Mutating an antibody Fv against a Chitinophaga DUF302 protein

A surface that mixes leucines and aromatic rings with charged side chains and exposed backbone poses an awkward chemical problem: a binder must cover the greasy parts without burying polar groups that have no partner. The site studied here, on a DUF302 domain-containing protein from Chitinophaga, was such a surface. All structures and binding changes came from computation on predicted interfaces, and none was measured.

Target sequence: MKNAYHTLLLDHPFETVTAAAKTAITDNGWLLLHEINPRQILAGHGYHVPNARQLFFFHPSYLYALWQQDAAAVTEAPLKLLIQEMSPQQTCIRYINIDHHFQGYTENISPIVSSIREQQARVLAQVQATFSS

Starting Fv: VH: DVQLQESGPSLVKPSQTLSLTCSVTGDSIRSGQWSWIRKFPGNRLEYMGYVLNPSYNSYNPSLKSRISITRDTSKNQYYLDLNSVTTEDTATYYCANGNLRYWGQGTLVTVSA VL: DIVLTQSPATLSVTPGNSVSLSCRASQSVFFGLHWYQQKSHESPRLLIKATSILESGIPSRFSGSGSGTDFTLSINSVETEDFGMYFCQQDMKSPYTFGGGTKLEIK

Predicted structure:
């Protein structure tokens, strides 16, 4: 519920925030695996929504490490960001609460989860830094 | 069994574009991460960039304005273009897969007037 | 850029003895630190991935350990074919970077 995801609100246009998010993902060592454009898909079916993008990312070393310690935890990969246009000058990024996402698995994955949490946090910090002066 | 092989000129003049081909057999480049690395005289290795097919490219920022990595999935080849070369771009160039387990044999490219 | 500092630059060893090679990162790379061997006139060869995972076909005398910023490649009972250059590499922050290398040579 409210603890499953976090929101970062930025007073910047959708395309600018989306480009910064993609750069921050790859700069911080993640592979950007897939991108979904919900507005484009919905428009093809006659529905109209504001701009949005889903960005899916992970790292092979994290996936392998999870698999070795608790194979069921592989279910929680990949991670994602949802980027949503709120207005022409305001965009939000919704991102996974890592601790909530990985709860209920063997405690042997805790060091891996801690690393994933920190490395996702670096993505959000870089996006915020891009828009600071 | 995955095999990679670099091909292209061994001598390039300053200010020209260095263009190399990596031919891949034993796996499809239609998906996955495919890299270029170079080794300078003096044993310094530099990771130049990769393509993650079919999604995107990622380049070393020190090369970002000069580097391009492209592919032709029908030929199972991917390519390196490095623009505006100088003598400091003299190196052995390698192609490699995403986990850098499979490397080409390397090709020495000399940049000289 | 994340700087990987390898030490020593050269390590002389008598075959049969054990050695440890160090790699230190300027920032945490978590466990995304990989080890390669390169002999003269050959391409790099992956030995260890993700700090401690031995690559298929690599002899069990090779092992890796560490986390965060401090990593070690160990070779138990060095053999004559082990002499050459050893590089660490990180893939947890762009650009990916390599260490400067350690030369392992016969004493």
């Amino acid at each position: 519920m409210k603890n499953a995801y976090h929101t970062l609100l930025l007073d910047h246009p959708f395309e600018t925030v989306t480009a910064a998010a993609k750069t921050a993902i790859t700069d911080n060592g993640w592979l950007l695996l897939h991108e979904i454009n919900p507005r484009q898909i919905l428009a093809g079916h006659g529905y109209h929504v504001p701009n949005a993008r889903q960005l899916f990312f992970f790292h092979p070393s994290y996936l392998y490490a999870l698999w070795q310690q608790d194979a069921a935890a592989v279910t929680e990969a990949p991670l994602k960001l949802l980027i949503q246009e709120m207005s022409p000058q305001q965009t939000c990024i919704r991102y996974i609460n890592i601790d909530h996402h990985f709860q209920g698995y063997t405690e042997n994955i805790s060091p891996i989860v801690s690393s994933i949490r920190e490395q996702q946090a670096r993505v959000l910090a870089q996006v915020q830094a891009t828009f600071s002066s | 069994d995955v095999q990679l092989q670099e091909s292209g000129p061994s001598l390039v003049k300053p200010s020209q574009t260095l263009s190399l081909t990596c031919s891949v057999t034993g796996d499809s480049i239609r998906s996955g991460q495919w890299s270029w690395i170079r080794k300078f005289p003096g044993n310094r290795l530099e990771y130049m960039g990769y393509v993650l097919n079919p999604s995107y490219n990622s380049y070393n920022p020190s090369l970002k304005s000069r580097i391009s990595i492209t592919r032709d999935t029908s030929k199972n080849q991917y390519y390196l273009d490095l623009n505006s070369v100088t003598t400091e771009d003299t190196a052995t160039y390698y192609c490699a897969n995403g986990n850098l387990r499979y490397w080409g044999q390397g090709t020495l490219v000399t940049v000289s007037a | 850029d994340i700087v990987l500092t390898q030490s020593p630059a050269t390590l002389s060893v008598t075959p049969g003895n054990s050695v440890s090679l160090s790699c230190r990162a300027s920032q945490s790379v978590f466990f995304g630190l990989h080890w390669y061997q390169q002999k003269s006139h050959e391409s790099p060869r992956l030995l260890i991935k993700a700090t401690s995972i031995l690559e298929s076909g690599i002899p069990s005398r090779f092992s890796g350990s560490g986390s965060g910023t401090d990593f070690t490649l160990s070779i138990n009972s060095v053999e004559t074919e082990d002499f050459g250059m050893y590089f660490c590499q990180q893939d947890m922050k762009s650009p990916y970077t390599f260490g400067g290398g350690t030369k392992l040579e016969i004493k």

Numbering runs sequentially along each chain, not by an antibody scheme. Binder residues are marked heavy or light, and all others belong to the target.

At the start, heavy Q33, Y50 and Y56 lay against the target strand carrying L31 and L32. Light F30, F31 and I53 rested on target helices, while light D91, M92 and S94 in CDR-L3 reached target H59, Q119 and D27. Each variant was made from the best design so far, called the parent, and compared with it.

Taken together, heavy L52I and light F31G appeared to disfavor binding strongly, and the model found no reliable pose. Heavy L52 in CDR-H2 had only grazed target L31 and L32, but the ring of light F31 in CDR-L1 had nestled against target S61, Y62, A65 and I112. Glycine would leave that largely nonpolar patch uncovered, the likelier cause, though the mutations were not separated.

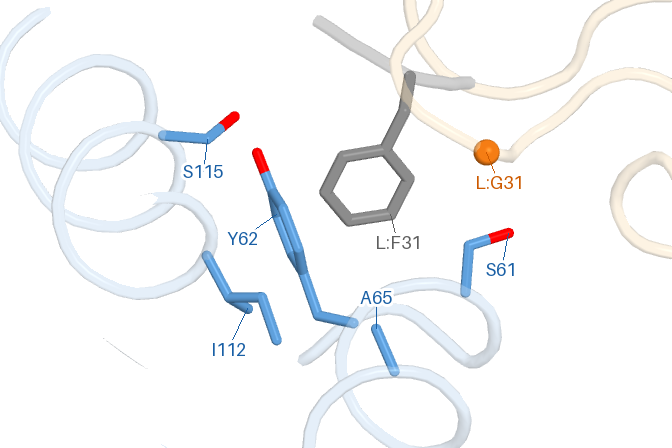
Light F31G beside target S61, Y62, A65, I112 and S115, with the old side chain gray, the new one orange and target residues blue. Each close-up shows one of several predicted models, with close polar atoms joined by dashes; some don't hold up in repeat predictions, and the text doesn't count them.

Under the light K93N and light Y96W variant, interaction with the target was predicted to be heavily disfavored, with no trustworthy placement. Both CDR-L3 residues had made only glancing contact, light K93 with target D27, N28 and G29, and light Y96 with target G29 and L31. Losing a positive charge near target D27, or crowding in a larger ring, might have mattered, but such faint contacts did not settle it.

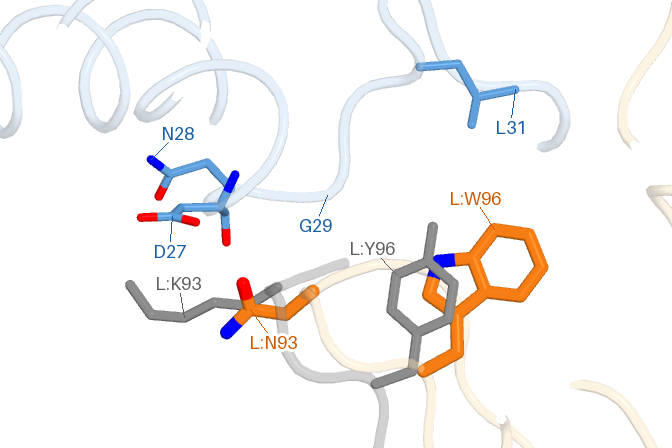
Light K93N and Y96W near target D27, N28, G29 and L31.

With light K93S and light S94W, predicted binding stayed about level, and the parent was kept. Light S93 skimmed the same residues as the lysine, and light W94 retained the packing and backbone-to-backbone hydrogen bond with target D27, a bond that needs no particular side chain. Heavy Y56 shifted from target T26 toward H34 and the E35 backbone. The lysine's charge thus seemed dispensable, at least in this pairing.

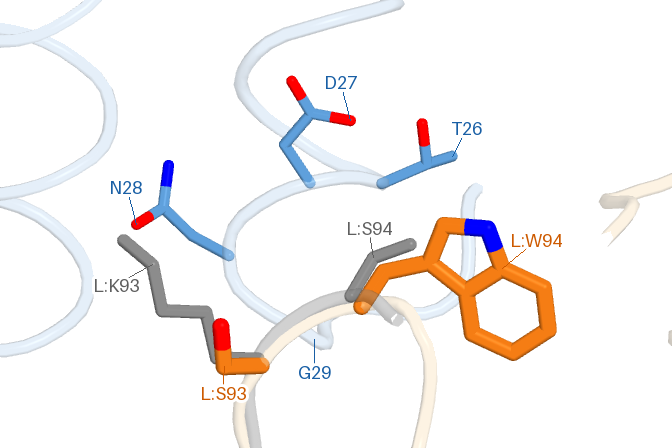
Light K93S and S94W with target T26, D27, N28 and G29.

As a pair, heavy Q33A and light D91L appeared to weaken modelled binding severely, leaving no dependable pose. Heavy Q33 in CDR-H1 had rested on target L31, and light D91 had hydrogen-bonded to target H59 through both side chain and backbone. Alanine has less reach, and leucine cannot hydrogen-bond through its side chain, so either loss could have been responsible.

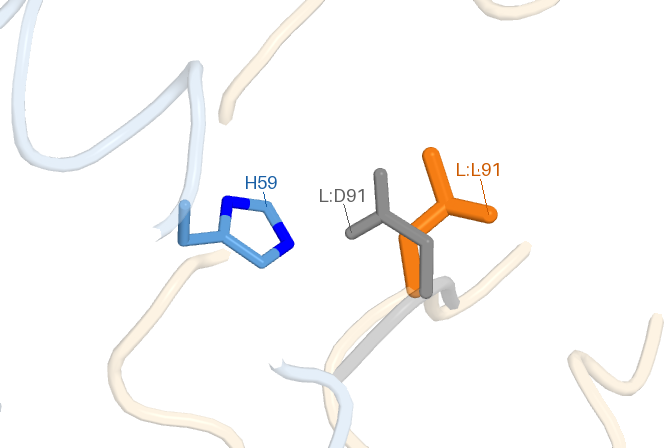
Light D91L, laid onto the parent's pose, beside target H59.

Under heavy L52F and light K93Y, the predicted interaction was far poorer, and the complex could not be placed with confidence. Both mutations put aromatic rings where contact had been marginal, heavy L52 by target L31 and L32 and light K93 by target D27 to G29. Crowding was conceivable, but the old contacts offered no firm explanation.

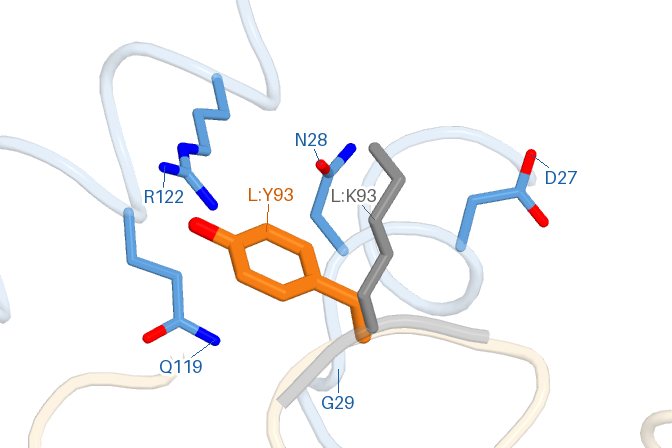
Light K93Y, laid onto the parent's pose, with target D27, N28, G29, Q119 and R122.

When light E55M and light K93N were made, computed binding dropped steeply and no credible pose emerged. Light E55 in CDR-L2 had no persistent contact with the target, and light K93 only brushed it, so the contacts did not account for the result. Light K93N had now appeared in two poor variants, which cast suspicion on it without isolating it.

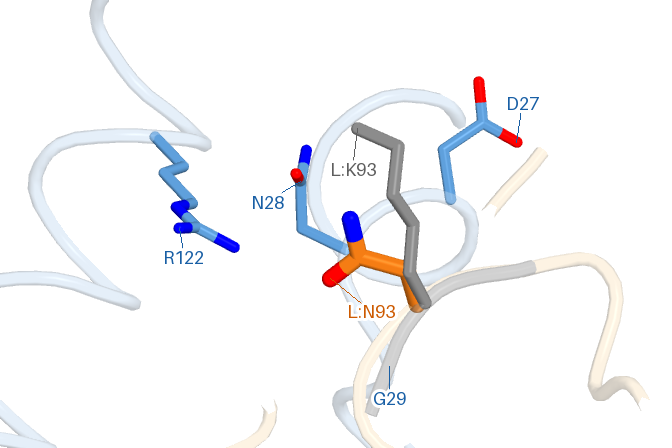
Light K93N, laid onto the parent's pose, near target D27, N28, G29 and R122.

Taken together, heavy Y56R and light S28I appeared to disfavor binding greatly, again without a reliable predicted pose. Heavy Y56 in CDR-H2 had packed against target T26 and L32 and hydrogen-bonded to the L32 backbone, while light S28 in CDR-L1 had just reached target R122. One mutation traded a ring for a flexible cation, and the other put a greasy branch near a charge. Their shares could not be told apart.

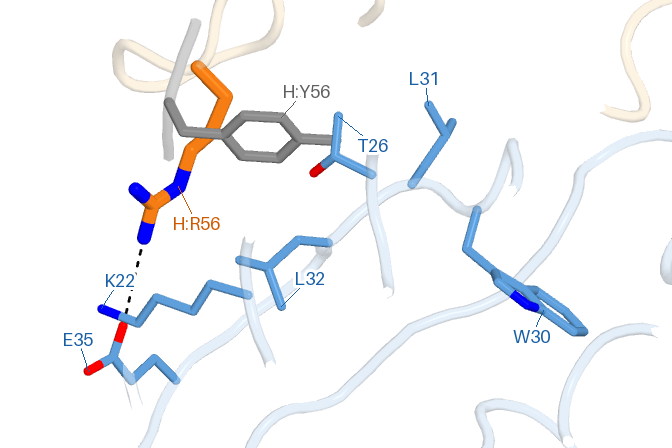
Heavy Y56R among target K22, T26, W30, L31, L32 and E35.

Under the light F30N and light S94T variant, interaction was predicted to be favored, and this became the parent. Light F30 had lain across target S115, E118, Q119 and R122, whereas asparagine only skimmed target Y62 and S115. Light T94 kept the contacts with target D27 and added a hydrogen bond to the target T26 backbone. Light F31 also gained a backbone hydrogen bond to target S61 and packing on S115. Lifting a hydrophobic ring off a polar helix face may have let its neighbor settle, though the threonine could equally have supplied the gain.

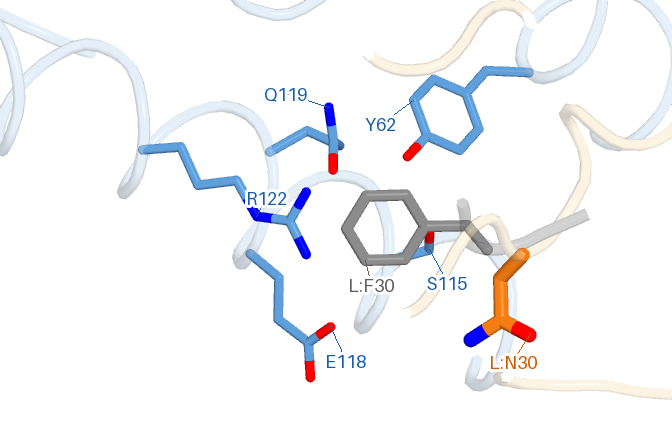
Light F30N beside target Y62, S115, E118, Q119 and R122.

With heavy Y56Q and light Q27R, predicted binding went up, and both were carried into a new parent. Heavy Y56 by then packed only on target L32, and glutamine preserved that contact. In CDR-L1, light Q27 had hardly reached target R122; the longer arginine packed against it and hydrogen-bonded to target Q119. Those contacts plausibly outweighed the repulsion between neighboring positive charges, although neither mutation was tried alone.

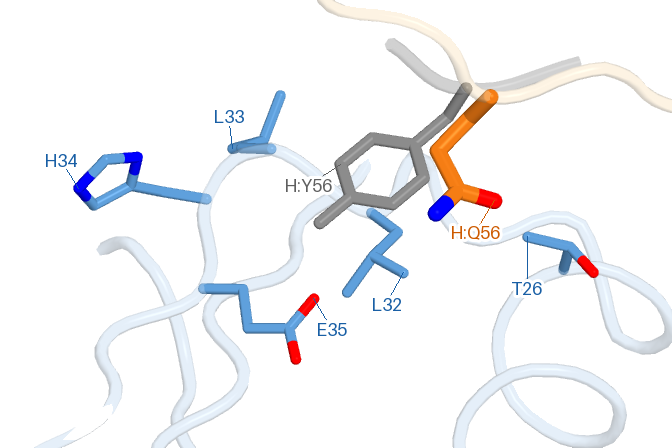
Heavy Y56Q with target T26, L32, L33, H34 and E35.

As a pair, light N30F and light F31L appeared to cut predicted binding sharply. The restored light F30 again covered target S115, E118, Q119 and R122. Light L31 packed only on target S61 and Y62, giving up the ring's reach to A65, P111, I112 and S115 and the backbone bond to S61. Target Q119 also lost its hydrogen bond with light R27 and its packing with light M92. Leucine seemed too small for the patch, and the returning ring may have disturbed the contacts around target Q119.

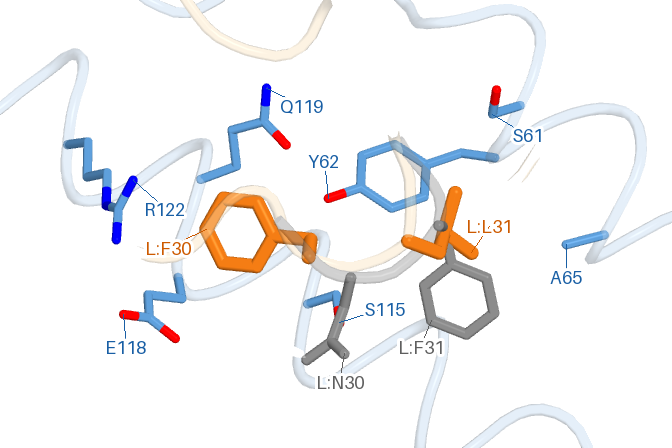
Light N30F and F31L against target S61, Y62, A65, S115, E118, Q119 and R122.

Under light R27Y and light S28G, the modelled interaction was disfavored, plainly though not drastically. Light Y27 packed on and hydrogen-bonded to target R122, and light G28 bonded to it through the backbone, where serine had merely grazed target E118. However, the bond to target Q119 disappeared, and light F31 lost contact with target A65. Relieving the charge repulsion apparently did not repay those losses.

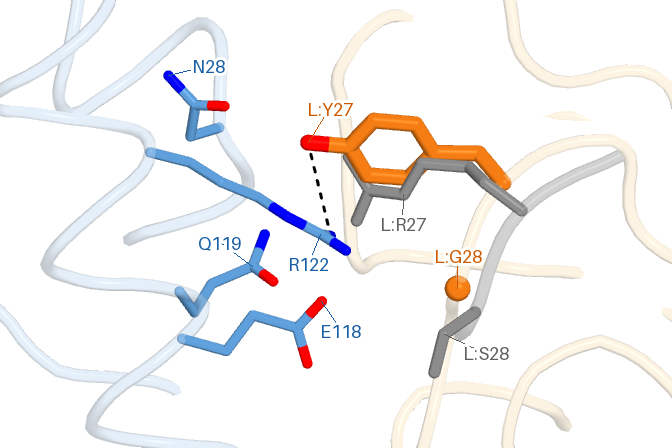
Light R27Y and S28G near target N28, E118, Q119 and R122.

When heavy Y50T and light R27T were made, predicted binding fell a long way and no convincing pose remained. Heavy Y50 in CDR-H2 had packed on target L31, and light R27 had spanned target Q119 and R122. Threonine was probably too short for either role, so the pair may have loosened both chains at once.

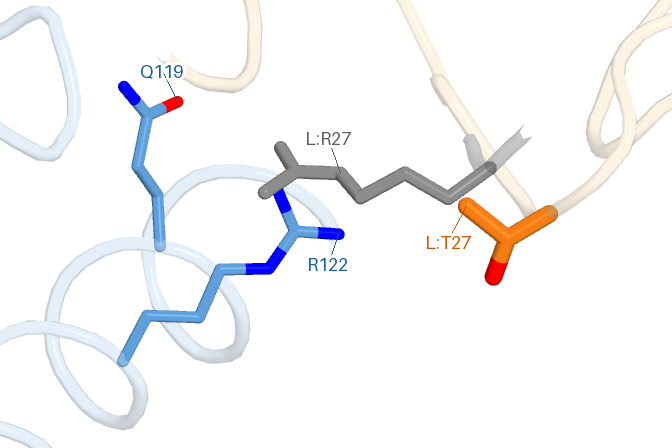
Light R27T beside target Q119 and R122.

Taken together, light A50Q and light D91Y appeared to disfavor binding severely, and the model gave no secure placement. Light A50 in CDR-L2 had sat just within reach of target S61, and light D91 had hydrogen-bonded to target H59. Both replacements added bulk. This second poor result without the aspartate suggested that the histidine suited a compact polar partner, though each came with another mutation.

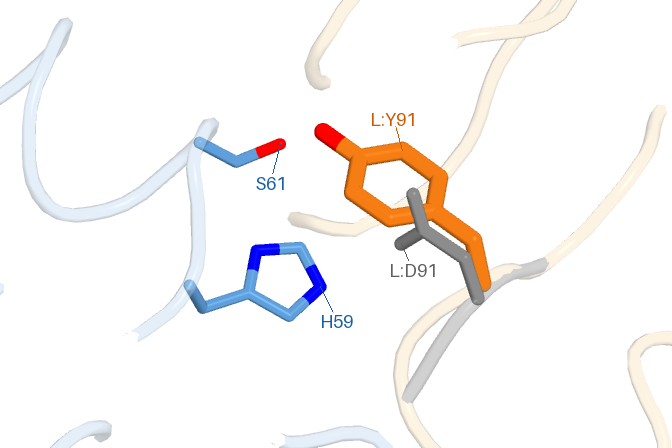
Light D91Y, laid onto the parent's pose, with target H59 and S61.

Under heavy Q56R and light H34Y, predicted interaction was essentially unaffected, and the parent stood. Heavy R56 kept the packing on target L32 and added a salt bridge to target E35. Light Y34 hydrogen-bonded to target S61, which the histidine had scarcely contacted. The new bonds may only have repaid the cost of shedding water. Arginine was therefore tolerable at heavy 56 here, hinting that its earlier poor showing reflected light S28I or the different parent.

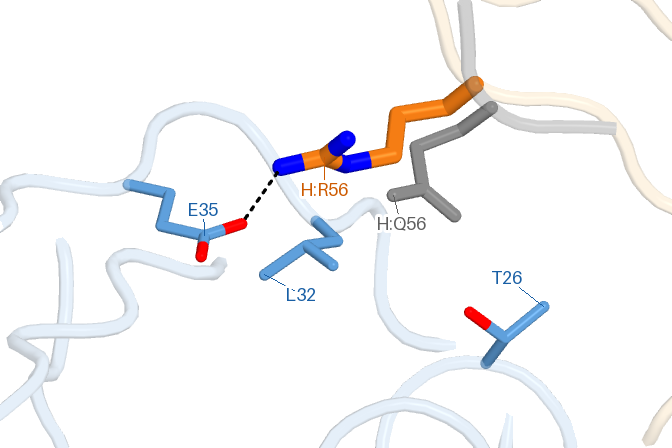
Heavy Q56R with target T26, L32 and E35.

With light N30F and light K93N, computed binding went down markedly. Light F30 returned to the polar helix face, while light N93 still only brushed target D27 to G29, and now R122. Light R27 lost its bond to target Q119, and light F31 lost its bond to target S61 and its packing on Y62. Both variants restoring light F30 had broken those same hydrogen bonds, implicating the ring, but light K93N had a poor history too.

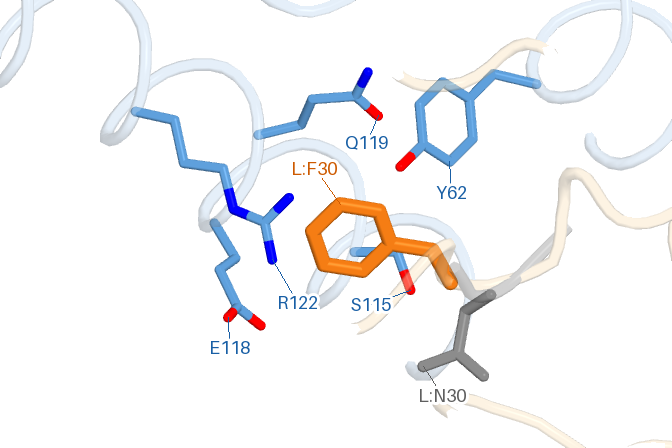
Light N30F against target Y62, S115, E118, Q119 and R122.

The best design overall carried heavy Y56Q with light Q27R, F30N and S94T. It was predicted to bind far better than the start, with a moderately confident interface.

Final Fv: VH: DVQLQESGPSLVKPSQTLSLTCSVTGDSIRSGQWSWIRKFPGNRLEYMGYVLNPSQNSYNPSLKSRISITRDTSKNQYYLDLNSVTTEDTATYYCANGNLRYWGQGTLVTVSA VL: DIVLTQSPATLSVTPGNSVSLSCRASRSVNFGLHWYQQKSHESPRLLIKATSILESGIPSRFSGSGSGTDFTLSINSVETEDFGMYFCQQDMKTPYTFGGGTKLEIK

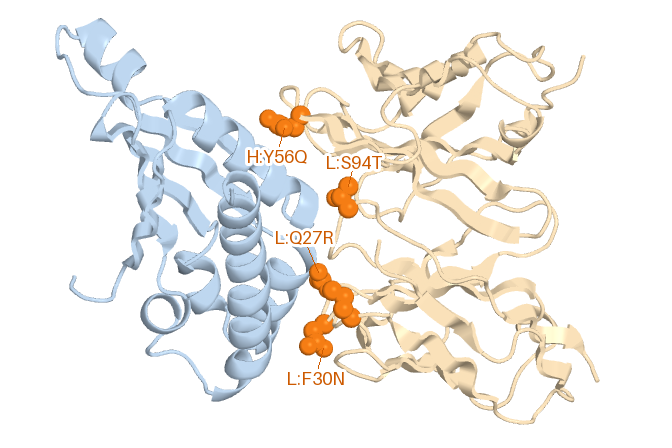
The final complex, with the target pale blue, the binder pale orange and side chains that differ from the start as orange spheres.

For this target, the predictions favored an aromatic ring at light 31 over target Y62, A65, P111 and I112, an aspartate at light 91 facing target H59, and light M92 packed among target H59, Y62 and Q119. They favored a small polar residue at light 30, a long hydrogen-bond donor at light 27 reaching target Q119, and threonine at light 94 against the backbone of target T26 and D27. Heavy Y50 and L52 covered target L31, while heavy 56 could meet target L32 with several long side chains. Since all mutations came in pairs, these preferences remained inferences, as did the changes to avoid: shrinking light F31 or heavy Y50, replacing light D91 with bulky or greasy residues, restoring light F30, and putting asparagine or tyrosine at light 93.